Fitting a minibinder to a polar surface of RimI

A surface rich in charged and polar side chains is difficult to bind, because water already serves it well and a binder must repay the cost of displacing that water. The site considered here, on the ribosomal protein S18 acetylase RimI from Saccharopolyspora, mixes acids, arginines and histidines with a few nonpolar groups, spread over helix, strand and loop. Every structure and outcome described is computed, with no affinity measurement behind it.

Target sequence: MRSDLVLRPAAGSDASGMAEVWLRSFTAALPTVRRAHTDDEVRSWFAHVVVPHSECWVAEESGELLGLLVLDGPELDQLYLDPPHRGRGLGDQLVDLAKRRRPDGLELWTFQVNEPARRFYERHGFTAVEHTDGHRNEEREPDVRYVWRP

Starting binder sequence: VIVHPFEIGGKTYYLVIEINDPDDPHDYPNFFLYGRGDVDALEELDRLLEEAKAAGATPEELIELVREFAAAQ

Predicted complex (target, then binder):
Amino acid sequence: MRSDLVLRPAAGSDASGMAEVWLRSFTAALPTVRRAHTDDEVRSWFAHVVVPHSECWVAEESGELLGLLVLDGPELDQLYLDPPHRGRGLGDQLVDLAKRRRPDGLELWTFQVNEPARRFYERHGFTAVEHTDGHRNEEREPDVRYVWRP
Amino acid sequence: VIVHPFEIGGKTYYLVIEINDPDDPHDYPNFFLYGRGDVDALEELDRLLEEAKAAGATPEELIELVREFAAAQ
């Protein structure tokens, strides 16, 4: 059995699908975090800000978007997997792609309550360098700064 | 839709204005501010923009308010 999985740059036409993956993934992973934006605001954000202004990648299989990666300079801004497709190593592939695109290093924020994401980034060589009370993010949720250096 | 990037302290933020009726420049029910960094400044700016909108500001006037706010930071 052969996989059709492709990691490719996102086009503007992917923005809607990326927003839906984001919405499902955030809800599944972060049930205790109150979102700062409505569903339609997230859709608008992807269509008009994220995809036009950042380096975006999607994981696609048979025409279905399974995951997304957003890079903005040294920042790994977003990495999300569609919940039904977790556990397939897609996250590993996306973070390896991020490292290839940013060979000099990466930085990111993740919420402190997101223990699975924290274990994932630590396994991939990211180190926590700062814990916050969340006052600088829109959700006002405590987060942690991770840094990876090659 | 109107997307206006701006900077505070070297960090980029975005004002997004959703146009409800393109034939009526005052019919824009929503605007949003996006960005990580100085969230307190963004909340103040949001308050100022809401007041301006309530007073009848056009999208162009909201953009100018953002420019003036950013320059004053």

In the 73-residue starting binder, V1, Y14, F32 and Y34 meet the target's helical region around E41, W45, H48 and V49. Binder R36 reaches target W109 and D143, while the binder's first helix faces the target loop bearing R136, N137 and R140. Each mutant is made from, and compared with, the current lead, meaning the best design so far. All edits are to the binder.

The first mutant is L33V+Y34F. In the binder loop, L33 grazes target H37 and E138, while Y34 rests against target H37 and W45 and hydrogen-bonds to the backbone of E41. Predicted binding improves, and both edits are kept. V33 makes the same light contacts, F34 retains the ring packing without the hydrogen bond, and binder F32 gains target S44. The hydroxyl seems dispensable, although neither edit can be credited alone.

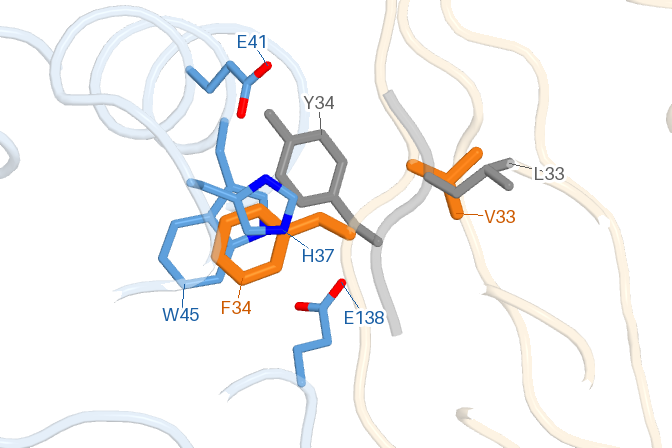
L33V+Y34F near target H37, E41, W45 and E138, with old side chains in gray, new ones in orange and target residues in blue. Throughout, dashed lines are the polar contacts of just the one model drawn; only those that persist from model to model count as bonds in the text.

E50R reverses a charge in the first helix, at a position with no lasting hold on the target. The variant is a weaker predicted binder than the current lead. R50 finds no partner either, and although binder V16 gains target H48, binder R36 and G37 lose their contacts with target R136. Any effect appears to be indirect.

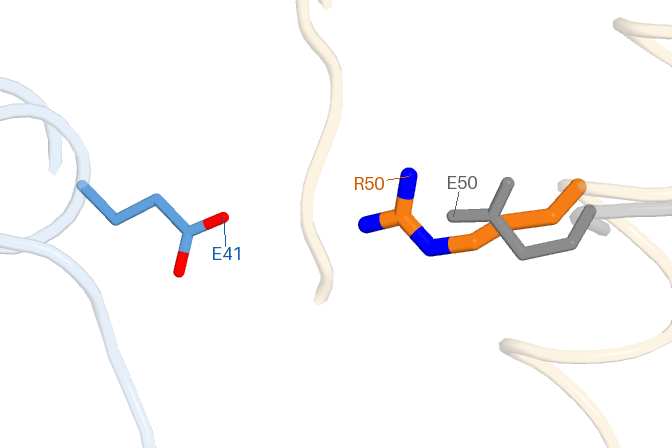
E50R with target E41.

Y14G removes a ring on the second strand that lies against target V49 and H53. Predicted binding falls sharply, and the mutant cannot be placed reliably on the target. Glycine leaves that patch uncovered and favors strands poorly, so both interface and fold may suffer.

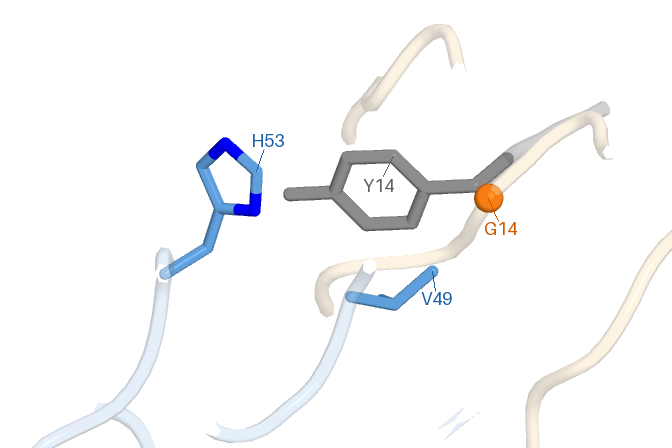
Y14G with target V49 and H53.

V1N puts an amide in place of the terminal valine, which leans on target H48. Modelled binding goes down. N1 keeps the contact and adds a hydrogen bond to H48, but that bond probably fails to repay the cost of taking an amide out of water.

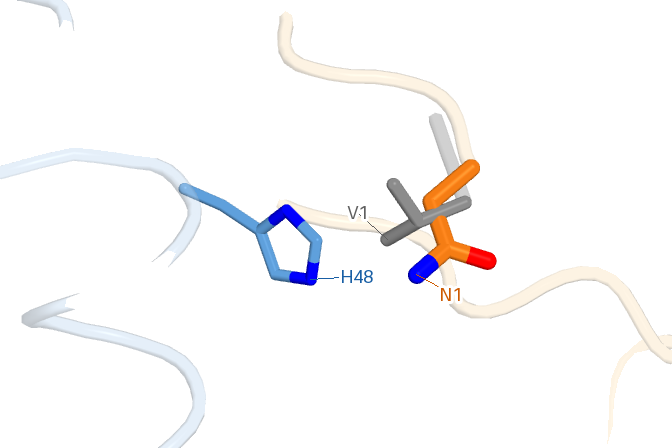
V1N with target H48.

V1K replaces the same valine beside target H48 with a long, charged side chain. Computationally, this mutant compares very unfavorably with the current lead, and no dependable binding geometry emerges. Together with the asparagine result, this suggests that H48 is better met by a compact nonpolar group.

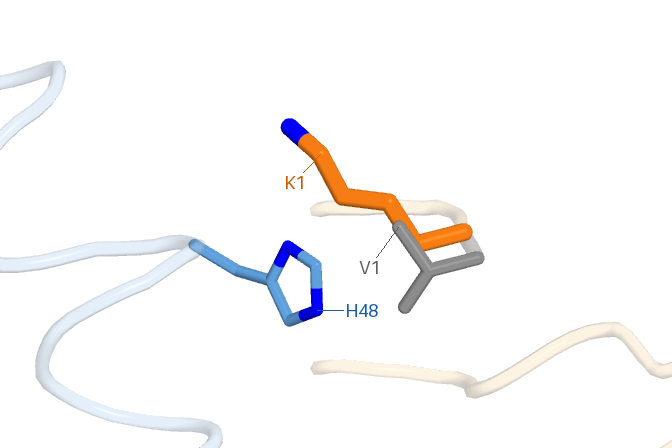
V1K with target H48.

Y14A+R36K+V39S alters separate parts of the interface. Y14 covers target V49 and H53; R36 contacts target W109, R136 and N137 and forms a salt bridge with D143; and V39, in the first helix, sits against target R136, N137 and R140. The mutant may well bind far less avidly, as predicted, and its position on the target is uncertain. The loss cannot be apportioned, although removing the Y14 ring has already proved costly in the model.

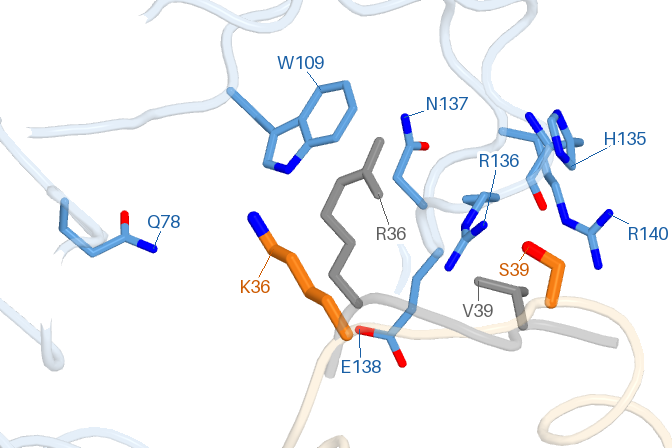
R36K and V39S, laid onto the earlier design's pose, with target residues including W109, R136, N137 and R140.

F31Y adds a hydroxyl to a loop ring that only brushes target E41. Predicted binding worsens. Y31 has no persistent contact with the target, so the hydroxyl gains nothing evident, but so faint a change in contacts does little to explain the result.

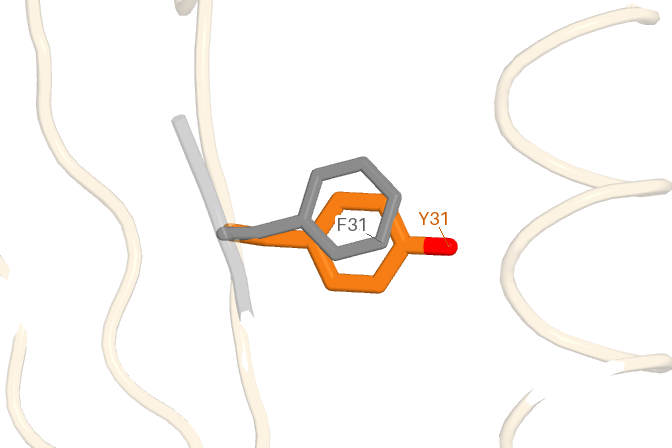
F31Y, with no target residue near enough to be drawn.

E18K+F32Q+F34Y changes loop residues facing the helical region. E18 hydrogen-bonds to target S44, F32 lies against target E41 and S44, and F34 against target H37 and W45. The variant is a much weaker predicted binder, and the model settles on no trustworthy complex. Making both phenylalanines more polar may weaken the packing, but the charge reversal confounds that reading.

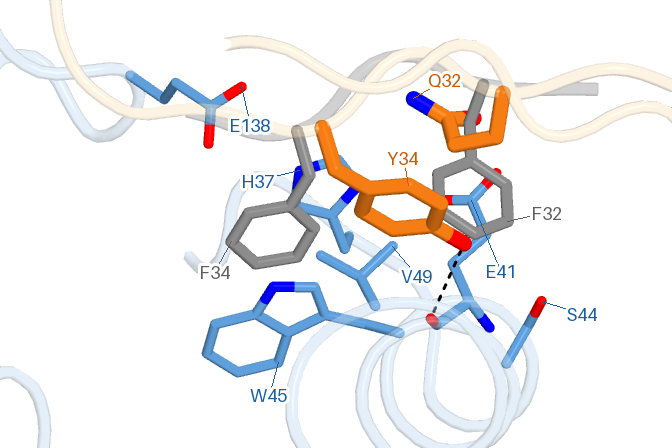
F32Q and F34Y with target residues including H37, E41, S44 and W45.

V39N introduces an amide where valine nestles against target R136, N137 and R140. The predicted direction for binding is downward. N39 keeps these neighbors and hydrogen-bonds to the backbone of N137, but binder R36 and G37 lose their hold on target R136. Valine probably suits the hydrocarbon portions of these side chains better, and the new bond may pull the adjacent binder loop out of register.

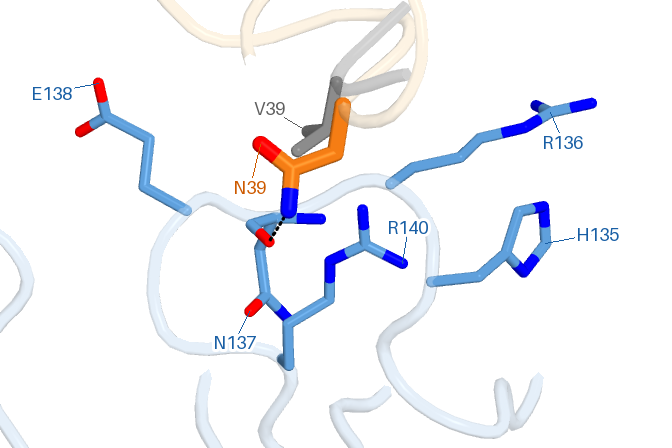
V39N with target residues including R136, N137 and R140.

N30P places a proline in the binder loop, at a residue that does not engage the target. Modelled binding goes up markedly, and this mutant becomes the current lead. P30 makes no lasting contact itself, but its neighbors rearrange. Binder F31 takes over target E41 and S44 from F32, V33 settles against target H37, and F34 leaves H37 and now lies by target E138. Proline restricts the backbone, so it plausibly favors a loop shape that fits the site better.

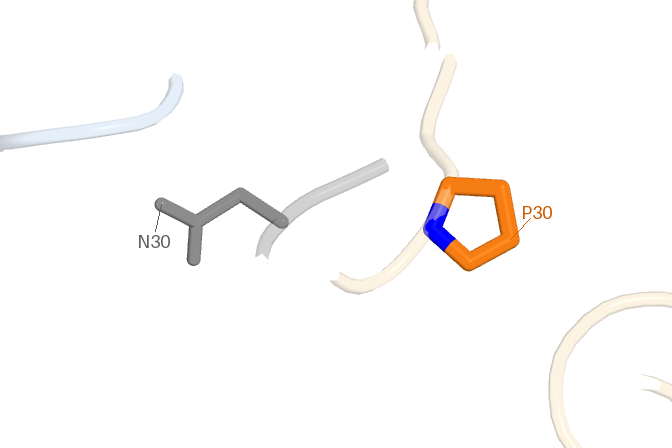
N30P, with the old binder laid onto the new pose and no target residue near enough to be drawn.

F32M exchanges a ring, now only skimming target H37 and E138, for a flexible chain. The computed comparison with the current lead is unfavorable. M32 retains only a light touch on H37, while the backbone of binder G37 gains a hydrogen bond to target R136. The contacts offer little explanation, though the ring may help support the loop.

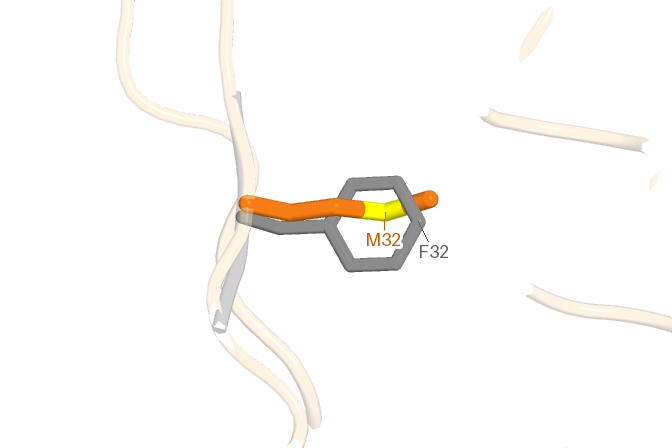
F32M, with no target residue near enough to be drawn.

F34Y+G35S+V39Q involves both the loop and the first helix. F34 rests on target E138, the backbones of F34 and G35 hydrogen-bond to that residue, and V39 contacts target R136, N137 and R140. The mutant is expected to bind far less avidly. Y34 preserves its contacts, but S35 loses the bonds to E138 and merely grazes target D77, R136 and N137. Q39 trades target N137 for H135, and binder R36 also loses N137. The close backbone approach may require glycine at position 35, although this mutant does not isolate that edit.

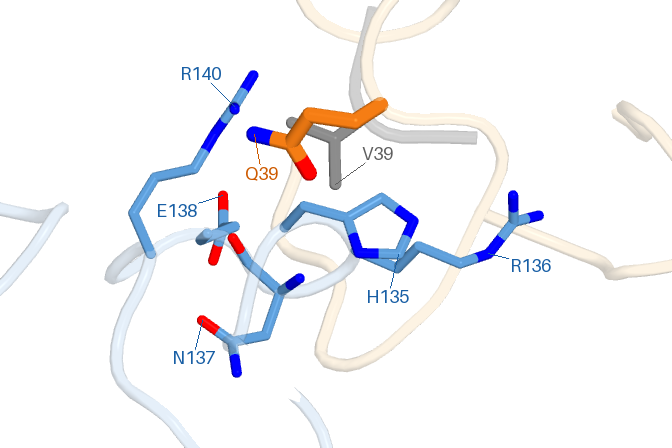
V39Q with target H135, R136, N137, E138 and R140.

G37D adds an acidic side chain to a loop glycine whose backbone pairs with that of target R136. Predicted binding worsens greatly. D37 touches R136 but forms no salt bridge, and the backbone bond disappears. Binder G35 also loses its bonds to target E138, and V33 its contact with target H37. The loop probably needs a close fit or a backbone conformation that glycine allows, and a nearby opposite charge does not compensate.

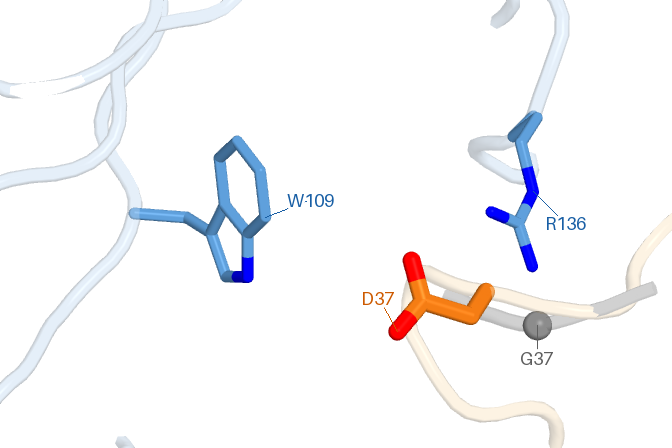
G37D with target W109 and R136.

F31K+F34I replaces the rings that lie on target E41 and S44 and on target E138, respectively. The variant is a far weaker binder in the prediction. K31 only brushes E41, I34 has lost the backbone bond and scarcely reaches E138, and binder V33 comes away from target H37. Broad rings seem to seat this loop better, even beside acidic residues, though the two edits cannot be separated.

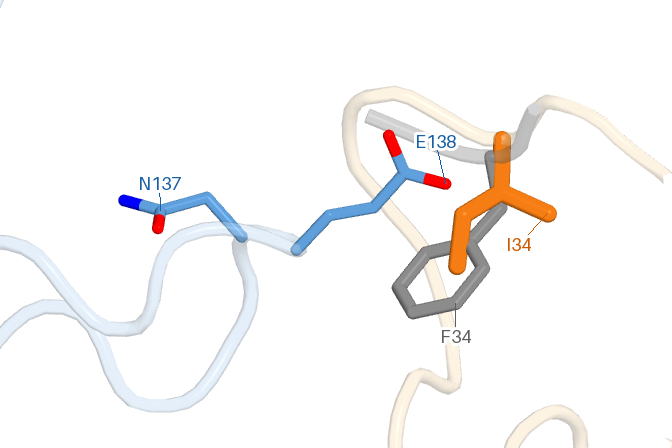
F34I with target N137 and E138.

E50R is now made in a lead containing P30, where E50 still has no regular partner on the target. The predicted direction is upward, and the edit is carried forward. R50 shows no stable contact either, so the contacts do not explain the gain. A positive charge may suit the acidic target surface once the loop has rearranged, which would account for the opposite outcome earlier.

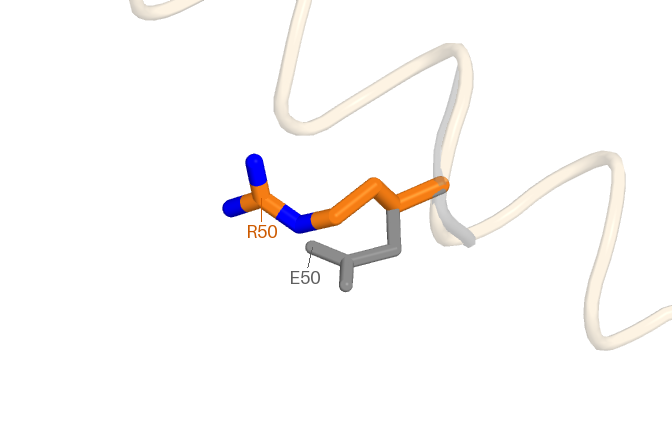
E50R, with no target residue near enough to be drawn.

E18K+I63V+V66A combines a charge reversal with smaller side chains in the second helix. E18 hydrogen-bonds to target S44 and H48, whereas I63 and V66 do not engage the target. Computed binding goes up, and all three edits are kept. K18 gives up the hydrogen bonds, and V63 and A66 remain out of contact. Binder H26, however, now lies against target D40 and R43 and hydrogen-bonds to D40. A small repositioning may be responsible, but no single edit can claim it.

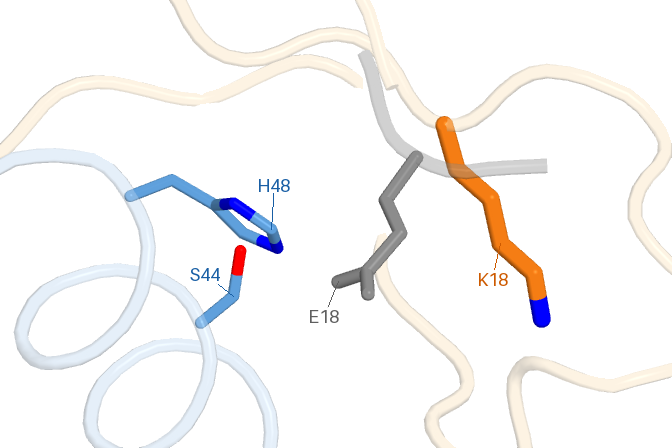
E18K with target S44 and H48.

V39T+A55N makes the first helix more polar. V39 rests against target R136 and N137, while A55 has no sustained target contact. Computationally, the mutant compares very poorly with the current lead. T39 hydrogen-bonds to the backbones of target H135 and R136 and exchanges packing on N137 for R140, and binder D40 gains a salt bridge with R140. Binder H26 meanwhile loses target D40 and R43, and N55 stays out of contact. The result fits a preference for nonpolar packing at position 39, although asparagine may also destabilize the helix.

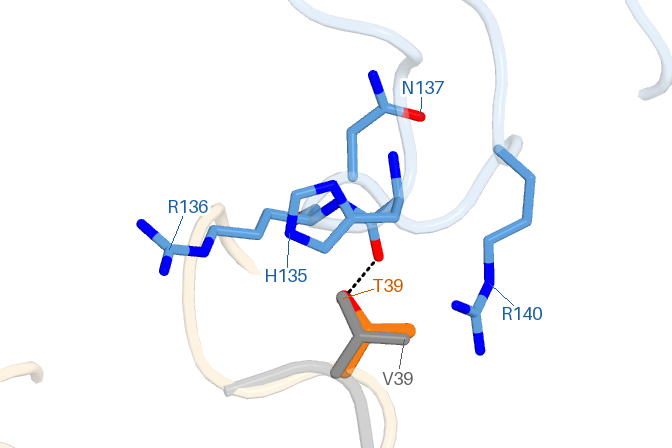
V39T with target H135, R136, N137 and R140.

The best design overall carries E18K+N30P+L33V+Y34F+E50R+I63V+V66A. It is predicted to bind far better than the starting design, with a confidently modelled interface in which binder R50 now forms a salt bridge with target E41.

Final binder sequence: VIVHPFEIGGKTYYLVIKINDPDDPHDYPPFFVFGRGDVDALEELDRLLREAKAAGATPEELVELAREFAAAQ

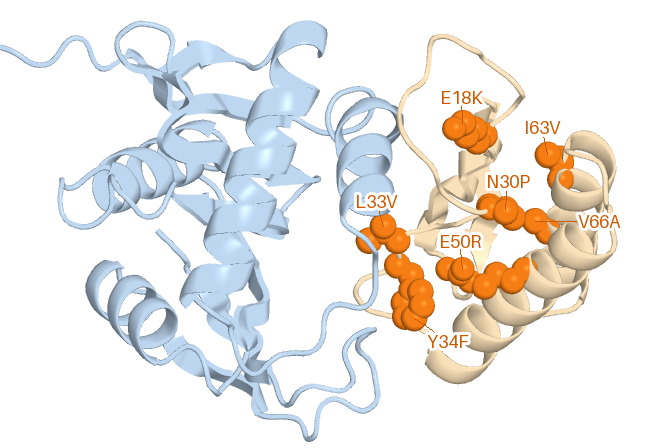
The whole final complex, with the target in pale blue, the binder in pale orange and side chains that differ from the start as orange spheres.

The predictions favor a binder that covers the target's helical region with nonpolar and aromatic groups: a small hydrophobe at position 1 against H48, a ring at 14 over V49 and H53, phenylalanine at 31 against E41, S44 and W45, and valine at 33 against H37 and W45. Proline at 30 and phenylalanine at 32 appear to shape the binder loop, while binder H26 extends the interface to target D40 and R43.

Along the target loop, they favor a close backbone fit, with binder F34 and G35 bonding to E138, glycine at 37 pairing with R136, and valine at 39 against R136 and N137. Binder R36, E43 and R50 supply salt bridges to target D143, R140 and E41, respectively, although the benefit of R50 depends on its background. The edits to avoid are those that remove the interface rings, add side chains to the loop glycines, or put polar groups at positions 1 and 39, where even new hydrogen bonds accompany weaker predicted binding.